Designing a minibinder against TusB

The target is the sulfurtransferase complex subunit TusB from Methylomonas.

Target sequence: MLHLLSQLPLQAEVFARMAPGDDIVLLDATVCGALRGHQDNRLLQQVMARACQVYAMRDMVEAYGLQAGRLLPGVEPIDYAGLVELTVKHPAIHSWC

Starting binder: SEEEEIKEIRREIIEMYIEIKGKLKKIKKRVKRRNKRTRRFLEKDEEGLRELFVKTLEVIKKDPKLAKRRKIIFKELAEIILKFAKKIVKMANN

Backbone model:
Amino acid sequence: MLHLLSQLPLQAEVFARMAPGDDIVLLDATVCGALRGHQDNRLLQQVMARACQVYAMRDMVEAYGLQAGRLLPGVEPIDYAGLVELTVKHPAIHSWC
Amino acid sequence: SEEEEIKEIRREIIEMYIEIKGKLKKIKKRVKRRNKRTRRFLEKDEEGLRELFVKTLEVIKKDPKLAKRRKIIFKELAEIILKFAKKIVKMANN
Repeated sequence: MLHLLSQLPLQAEVFARMAPGDDIVLLDATVCGALRGHQDNRLLQQVMARACQVYAMRDMVEAYGLQAGRLLPGVEPIDYAGLVELTVKHPAIHSWC
Repeated sequence: SEEEEIKEIRREIIEMYIEIKGKLKKIKKRVKRRNKRTRRFLEKDEEGLRELFVKTLEVIKKDPKLAKRRKIIFKELAEIILKFAKKIVKMANN
């Protein structure tokens, strides 16, 4: 499944529903949750340890003034072309408010 | 018929694309020319919308049964692009 997250703080209940092989895309302000030292880093690390891949929209990271080198290790920057490819990869897509 | 329904869905996707592309152009025109950073983000948004549109039609061509689902996904992603474009301008204007 592809998960789209757009609100902080990240909710443990939402992450508990994610399964191995799922992809997560951080949109808008949630890209800040991937900055090293953010309180939500723990949830992102846990889901990646369960074989999920976390992406952050590259242009949104830049727009919030974050340096890509300051993102939590394992979080991968992605552009709009990459987002489209994720929607092809996954038959099910869920947007979490 | 199913074939006519798929043609109608493709037409609706084309109309949504044209509409949102027009909104992005209007947003970009409101940004001062010297604000190169903001204008570059908006250009990437325009490129992203075009890539989304092209890929959507390609997926429908390969598997027409997905047409309804792909219309919903296109609308959702296109609105994400538009929302981000509006936010970029708001952030630049403070």

Every structure here is predicted, and all binding outcomes are inferred from those structures, never measured.

1. Q: The parent, meaning the best design so far, is the starting binder. Its E76 hydrogen-bonds to target S95, F84 rests against target D59, M60 and A63, and K87 bonds to target D28 and Y64. What do E76D, F84Y and K87L do together? A: Computed binding goes down sharply, so the parent stays. Y84 adds a hydrogen bond to the target's D59 backbone, but the shorter D76 no longer reaches S95, and L87 lies against Y64 without the D28 salt bridge. Those lost polar links may outweigh the new one.

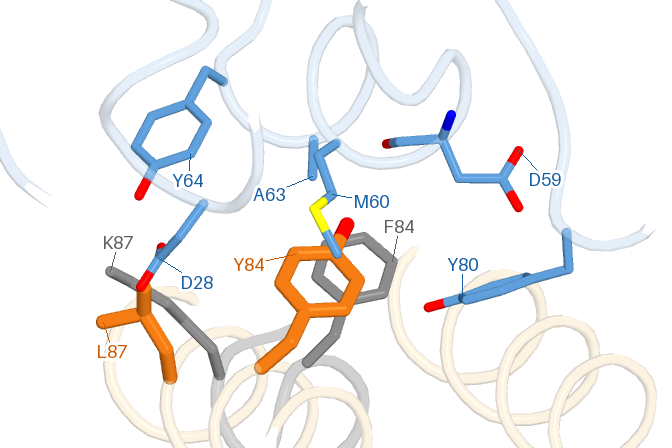
F84Y and K87L near target D28, D59, M60, A63 and Y64, with old side chains gray, new ones orange and target residues blue. The close-ups each come from a single predicted structure, whose polar contacts are dashed; some don't hold up in repeat predictions, and the text doesn't count them.

2. Q: Binder R37 hydrogen-bonds to the backbone of target E62, R70 bonds to target T87, and F84 covers target D59, M60 and A63. How does R37G, R70V and F84L fare? A: It is a large predicted loss and is discarded. G37 makes no lasting contact, V70 only grazes target V88, and L84 shifts to M60 and Y64. Neither glycine nor valine has a side chain that can hydrogen-bond, and glycine may also loosen the helix.

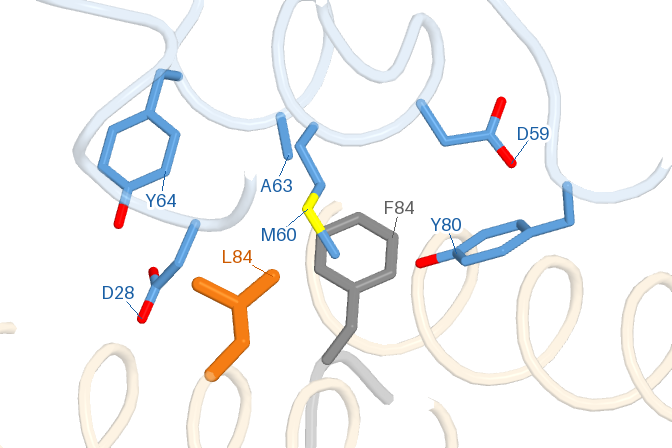
F84L beside target D59, M60, A63 and Y64.

3. Q: Binder F41 lies across target D59, E62 and A63, K44 forms a salt bridge with D59, and G48 just brushes target Y80. What follows from F41Y, K44N and G48V? A: The trio is predicted to weaken binding greatly and is dropped. The variant cannot be placed reliably on the target, so contacts explain nothing here. A lost charge or crowding at binder position 48 could contribute.

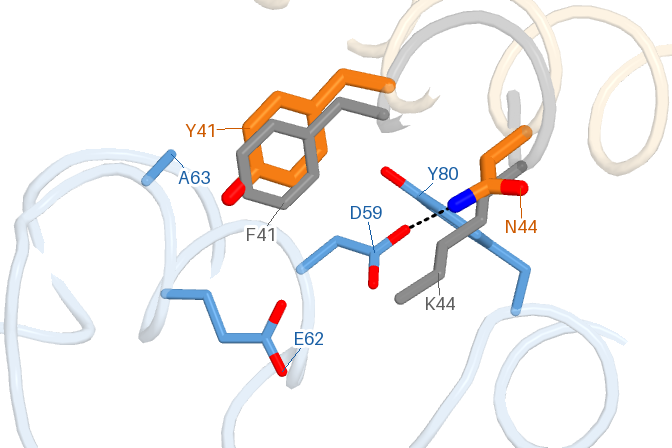
F41Y and K44N with target D59, E62, A63 and Y80.

4. Q: Binder E51 touches target A81, I80 touches target L27, and I72 has no regular partner. What is the effect of E51Q, I72R and I80H? A: Computed binding goes up, making this the parent. Q51 hydrogen-bonds to the A81 backbone, H80 keeps the L27 contact, and R72 stays unengaged. Binder L77 also meets target L83. The new bond and the removal of a negative charge near an acidic surface may help, though no mutation is tested alone.

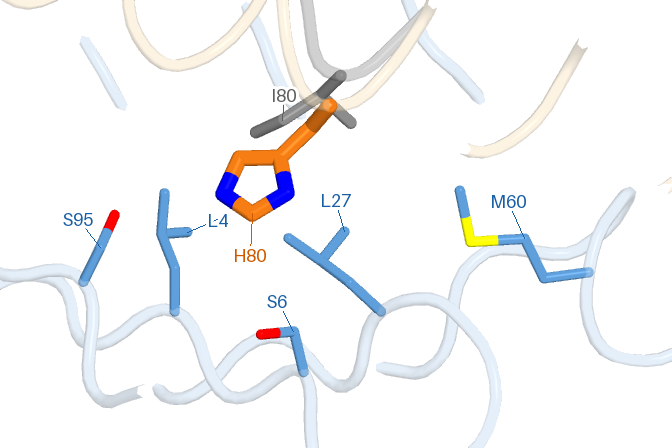
I80H among target L4, S6, L27 and S95.

5. Q: On the binder's third helix, R70 hydrogen-bonds to both the backbone and side chain of target T87, while L77 touches target L83. What happens with R70Q and L77I? A: The pair is predicted to strengthen binding and is carried forward. Q70 keeps a bond to T87, and I77 reaches target Y80 as well as L83. Binder K44 pairs with target E62, although R37 loses its backbone bond there. Branched isoleucine may fit this hydrophobic patch better, while glutamine suffices for the polar link.

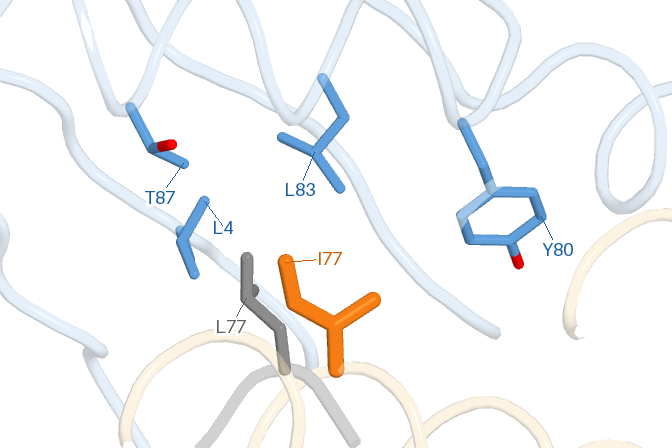
L77I near target L4, Y80, L83 and T87.

6. Q: Binder V59 touches target V88, R69 hydrogen-bonds to the backbone of target T87, H90 and P91, and K83 skims target D28. What do V59Y, R69F and K83R bring? A: They bring a large predicted loss, and the parent stands. Y59 spans target V84 and V88, R83 makes no lasting contact, and F69 leans on target I93. The likeliest cost is at position 69, since arginine can donate hydrogen bonds to exposed backbone carbonyls and a phenyl ring cannot.

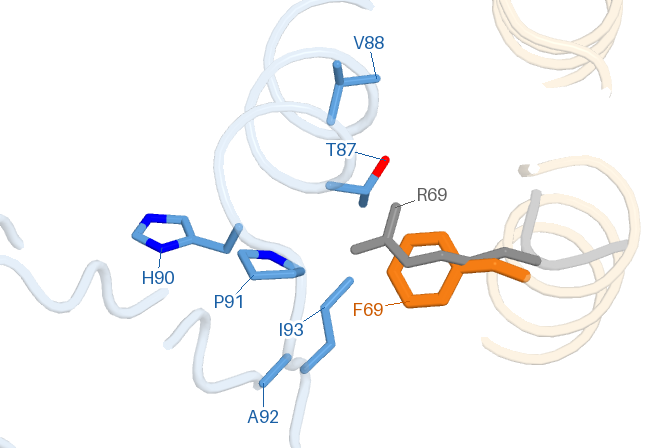
R69F beside target T87, H90, P91 and I93.

7. Q: Binder I77 sits against target Y80 and L83, and F84 now spans target D28, M60, A63 and Y64. How do I77R and F84L compare? A: Computed binding goes down, so neither is kept. R77 trades its hydrophobic patch for target L4, and L84 retains only D28. Binder E76 and H80 also lose their hold on target S95 and L27, respectively. A charge probably suits the patch poorly, and leucine covers less surface than phenylalanine.

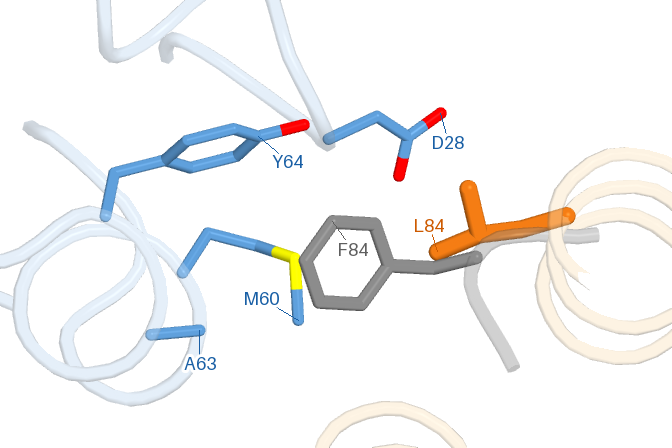
F84L with target D28, M60, A63 and Y64.

8. Q: Binder F41 contacts target E62 and A63, L66 contacts target V88, and I73 contacts target T87 and I93. What results from F41I, L66I and I73A? A: The result is a predicted gain and a new parent. I41 keeps A63, I66 keeps V88, and A73 keeps T87. Elsewhere, binder R37 bonds to the A63 backbone, L52 reaches target Y80, and V59 reaches target V84. Smaller side chains at 41 and 73 may let the helices settle more snugly.

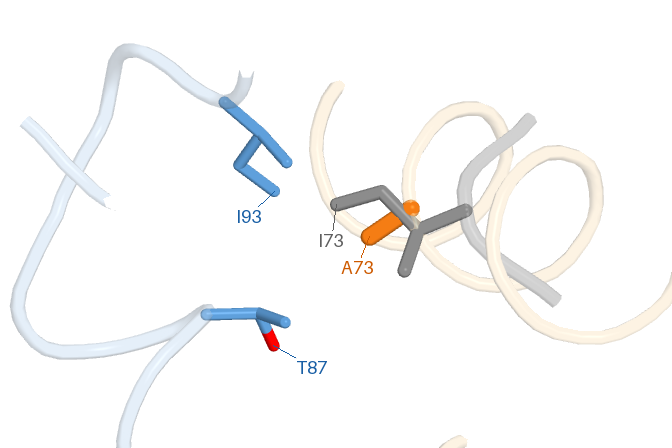
I73A next to target T87 and I93.

9. Q: Binder K55 lies along target A81 and V84 and forms a salt bridge with E85, while K87 forms one with target D28. What do K55N and K87N change? A: Computed binding holds about level, and the parent is retained. N55 still touches A81 and V84, and N87 hydrogen-bonds to D28. Both salt bridges appear dispensable, at least with these polar replacements.

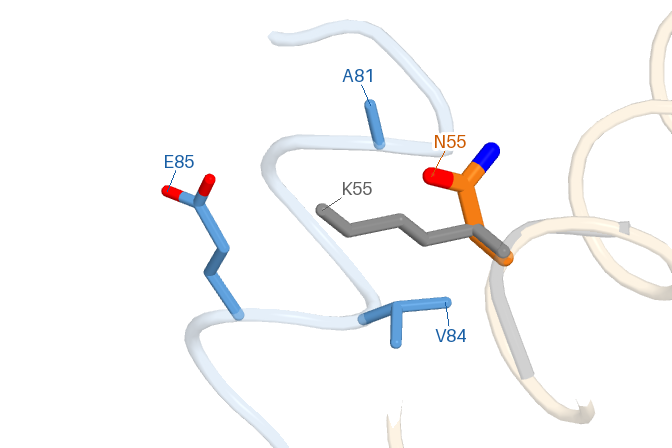
K55N beside target A81, V84 and E85.

10. Q: Binder R37 bonds to the backbone of target A63, and A73 touches target T87. Where do R37V and A73L lead? A: They are predicted to diminish binding and are set aside. V37 loses contact. L73 reaches target I93, but binder Q70 loses its bond to the T87 backbone, and E76 and H80 each lose a bond to target S95. Bulk at 73 may prop the helix away, though the loss of R37 could matter too.

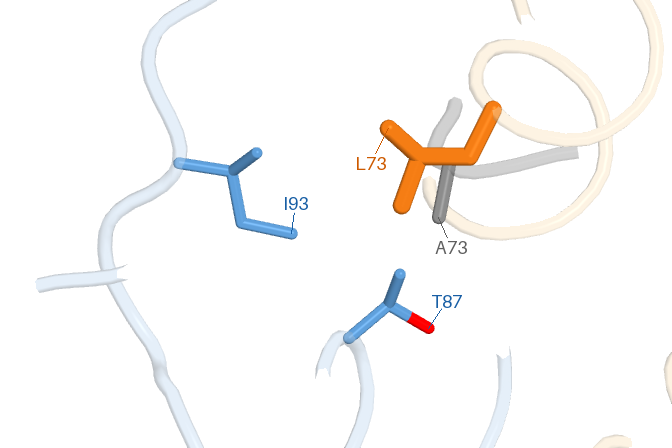
A73L next to target T87 and I93.

11. Q: Binder H80 touches target L27 and hydrogen-bonds to target S95, while E4 and I18, on the first helix, have no partners. What comes of E4K, I18L and H80Y? A: Predicted binding is essentially unchanged, so the parent remains. K4 and L18 stay off the target. The new tyrosine keeps histidine's contacts and adds target L4 and S6, but binder E76 loses its S95 backbone bond and L52 leaves target Y80. Gains and losses may cancel.

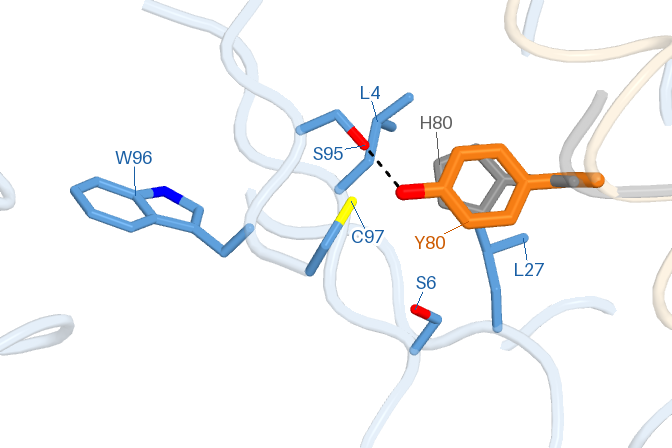
H80Y among target L4, S6, L27 and S95.

12. Q: Binder K55 and K87 still pair with target E85 and D28, respectively. What about K55M and K87E? A: Computed binding goes down, and the variant is dropped. M55 keeps target A81 and V84, while E87 disengages. Since both salt bridges also vanish in step 9 without a predicted cost, repulsion between E87 and D28 is a plausible cause, though methionine may share the blame.

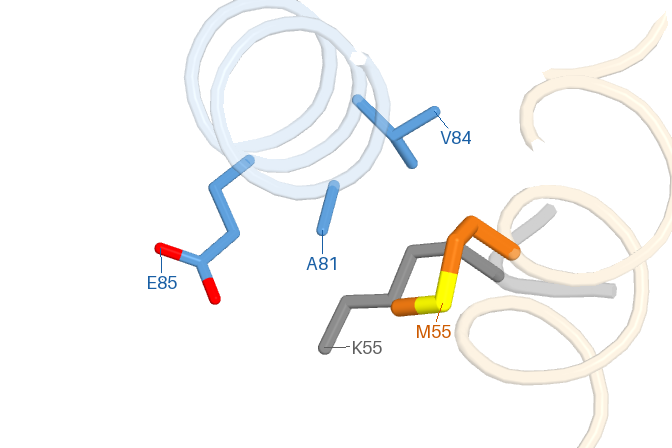
K55M beside target A81, V84 and E85.

13. Q: Binder E8 has no partner, D45 grazes target Y80, and H80 meets target L27 and S95. How do E8K, D45L and H80Y perform? A: There is no clear predicted change, and none is adopted. K8 stays unengaged, and L45 only brushes target D59 and Y80. The tyrosine adds target S6, while binder E76 again loses its S95 backbone bond. Either ring seems acceptable at binder position 80.

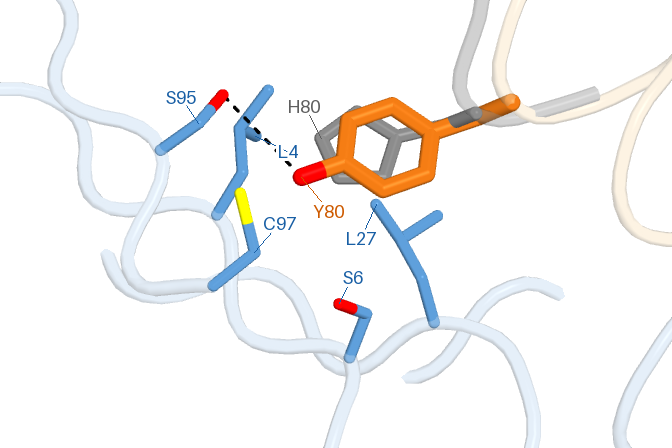
H80Y near target S6, L27 and S95.

14. Q: Neither binder E15 nor L42 makes regular contact with the target. What do E15K and L42V do? A: Computed binding stays much the same, as does the choice of parent. Both new residues remain off the interface, which probably explains the tolerance. Binder Q51 picks up hydrogen bonds to target D79 and Y80 without evident benefit.

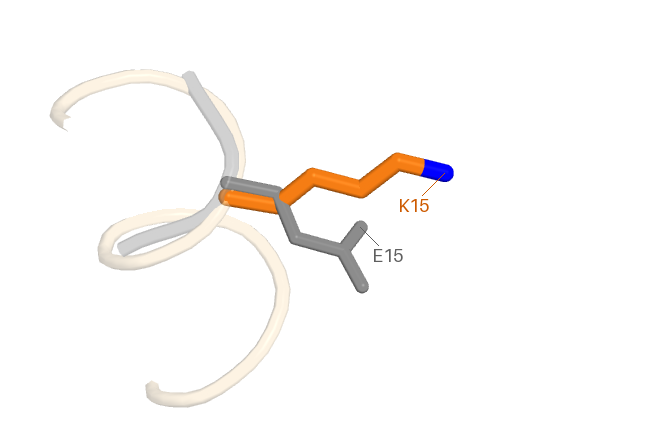
E15K, with no target residue close enough to draw.

15. Q: M16, E19 and I27 lie on the binder's first helix, without target partners. What is the outcome of M16E, E19R and I27L? A: Predicted binding hardly moves, and the parent continues. None of the replacements engages the target, consistent with this helix serving mainly as a scaffold.

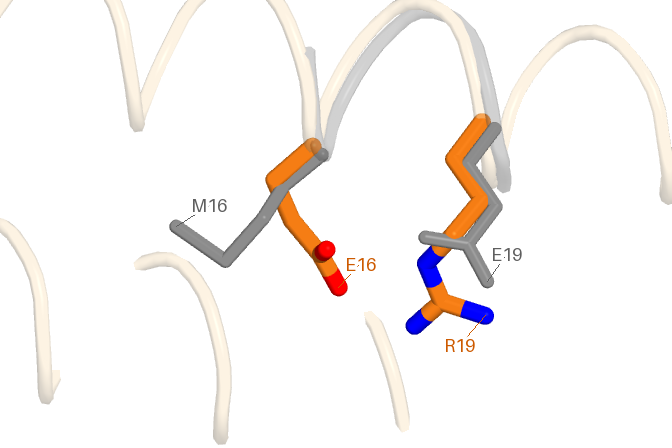
M16E and E19R, with no target residue near enough to show.

16. Q: Binder G48 lightly touches target Y80, and M91 lightly touches target Y64. What happens with G48I and M91Y? A: The pair is predicted to diminish binding markedly and is not kept. I48 presses against target D59 and Y80, and Y91 has no lasting partner. Binder L52 loses target Y80, and E76 loses its bond to the target's S95 backbone. Together with G48V in step 3, this suggests little room for a branched side chain, though neither mutation is isolated.

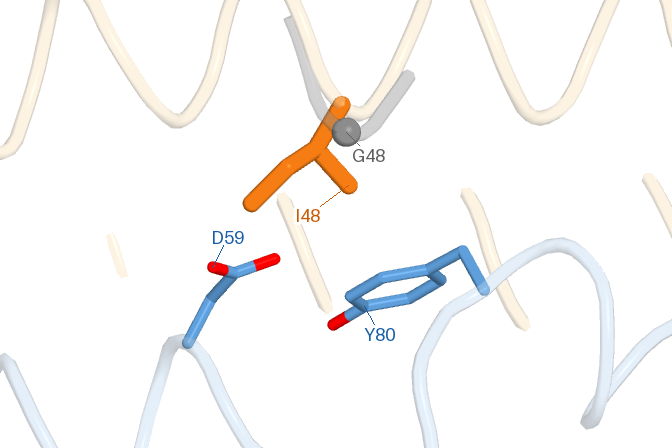
G48I beside target D59 and Y80.

17. Q: Binder K55 and K87 form salt bridges with target E85 and D28, and Q70 hydrogen-bonds to target T87. What follows from K55L, Q70W and K87L? A: Computed binding goes down steeply, leaving the parent in place. No dependable bound arrangement emerges, so the cause cannot be read from contacts. Replacing these polar residues with hydrophobic ones may remove too many anchors, and tryptophan may be too large.

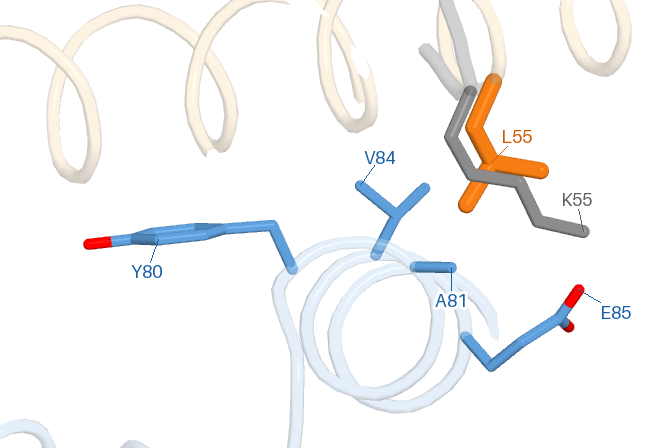
K55L near target Y80, A81, V84 and E85, with the variant laid onto the parent's pose.

The best design overall comes from step 8 and carries F41I, E51Q, L66I, R70Q, I72R, I73A, L77I and I80H. Its interface is confidently modelled, and it shows a large predicted gain over the start.

Final binder: SEEEEIKEIRREIIEMYIEIKGKLKKIKKRVKRRNKRTRRILEKDEEGLRQLFVKTLEVIKKDPKIAKRQKRAFKEIAEHILKFAKKIVKMANN

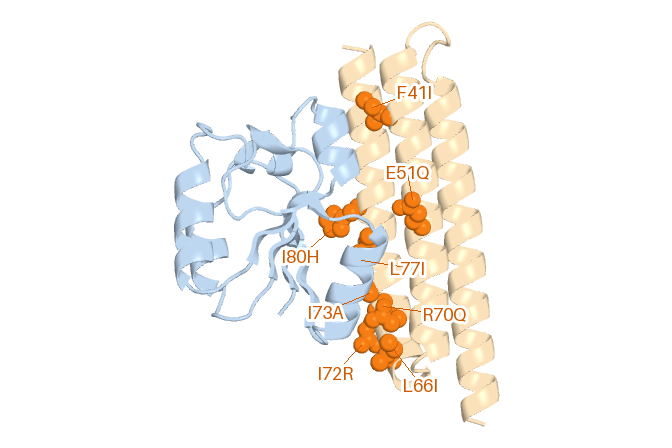
The final complex, with the target pale blue, the binder pale orange and side chains that differ from the start as orange spheres.

The predictions favor a binder whose second and third helices lay compact hydrophobic side chains along the target's Y80 to V88 helix. Binder L52, I77 and I81 meet target Y80, with I77 also reaching L83, while V59 and I66 cover V88 and a small A73 sits against T87. Around target M60 and A63, they favor phenylalanine at binder position 84, with isoleucine at 41 beside A63.

The favored polar anchors are binder R69 and Q70 near target T87, E76 at target S95, and R37 at the target's A63 backbone. Histidine or tyrosine at binder position 80 serves target L27 and S95. Lysine or asparagine suits binder positions 55 and 87, and K44 pairs with target E62.

The predictions disfavor branched side chains at binder position 48, arginine at 77, leucine or tyrosine at 84, an acid facing target D28, and hydrophobic replacements for the polar anchors. Extra bulk at 73 is also suspect. Each warning rests on mutations made in groups, so it indicates a trend rather than the cost of a single residue.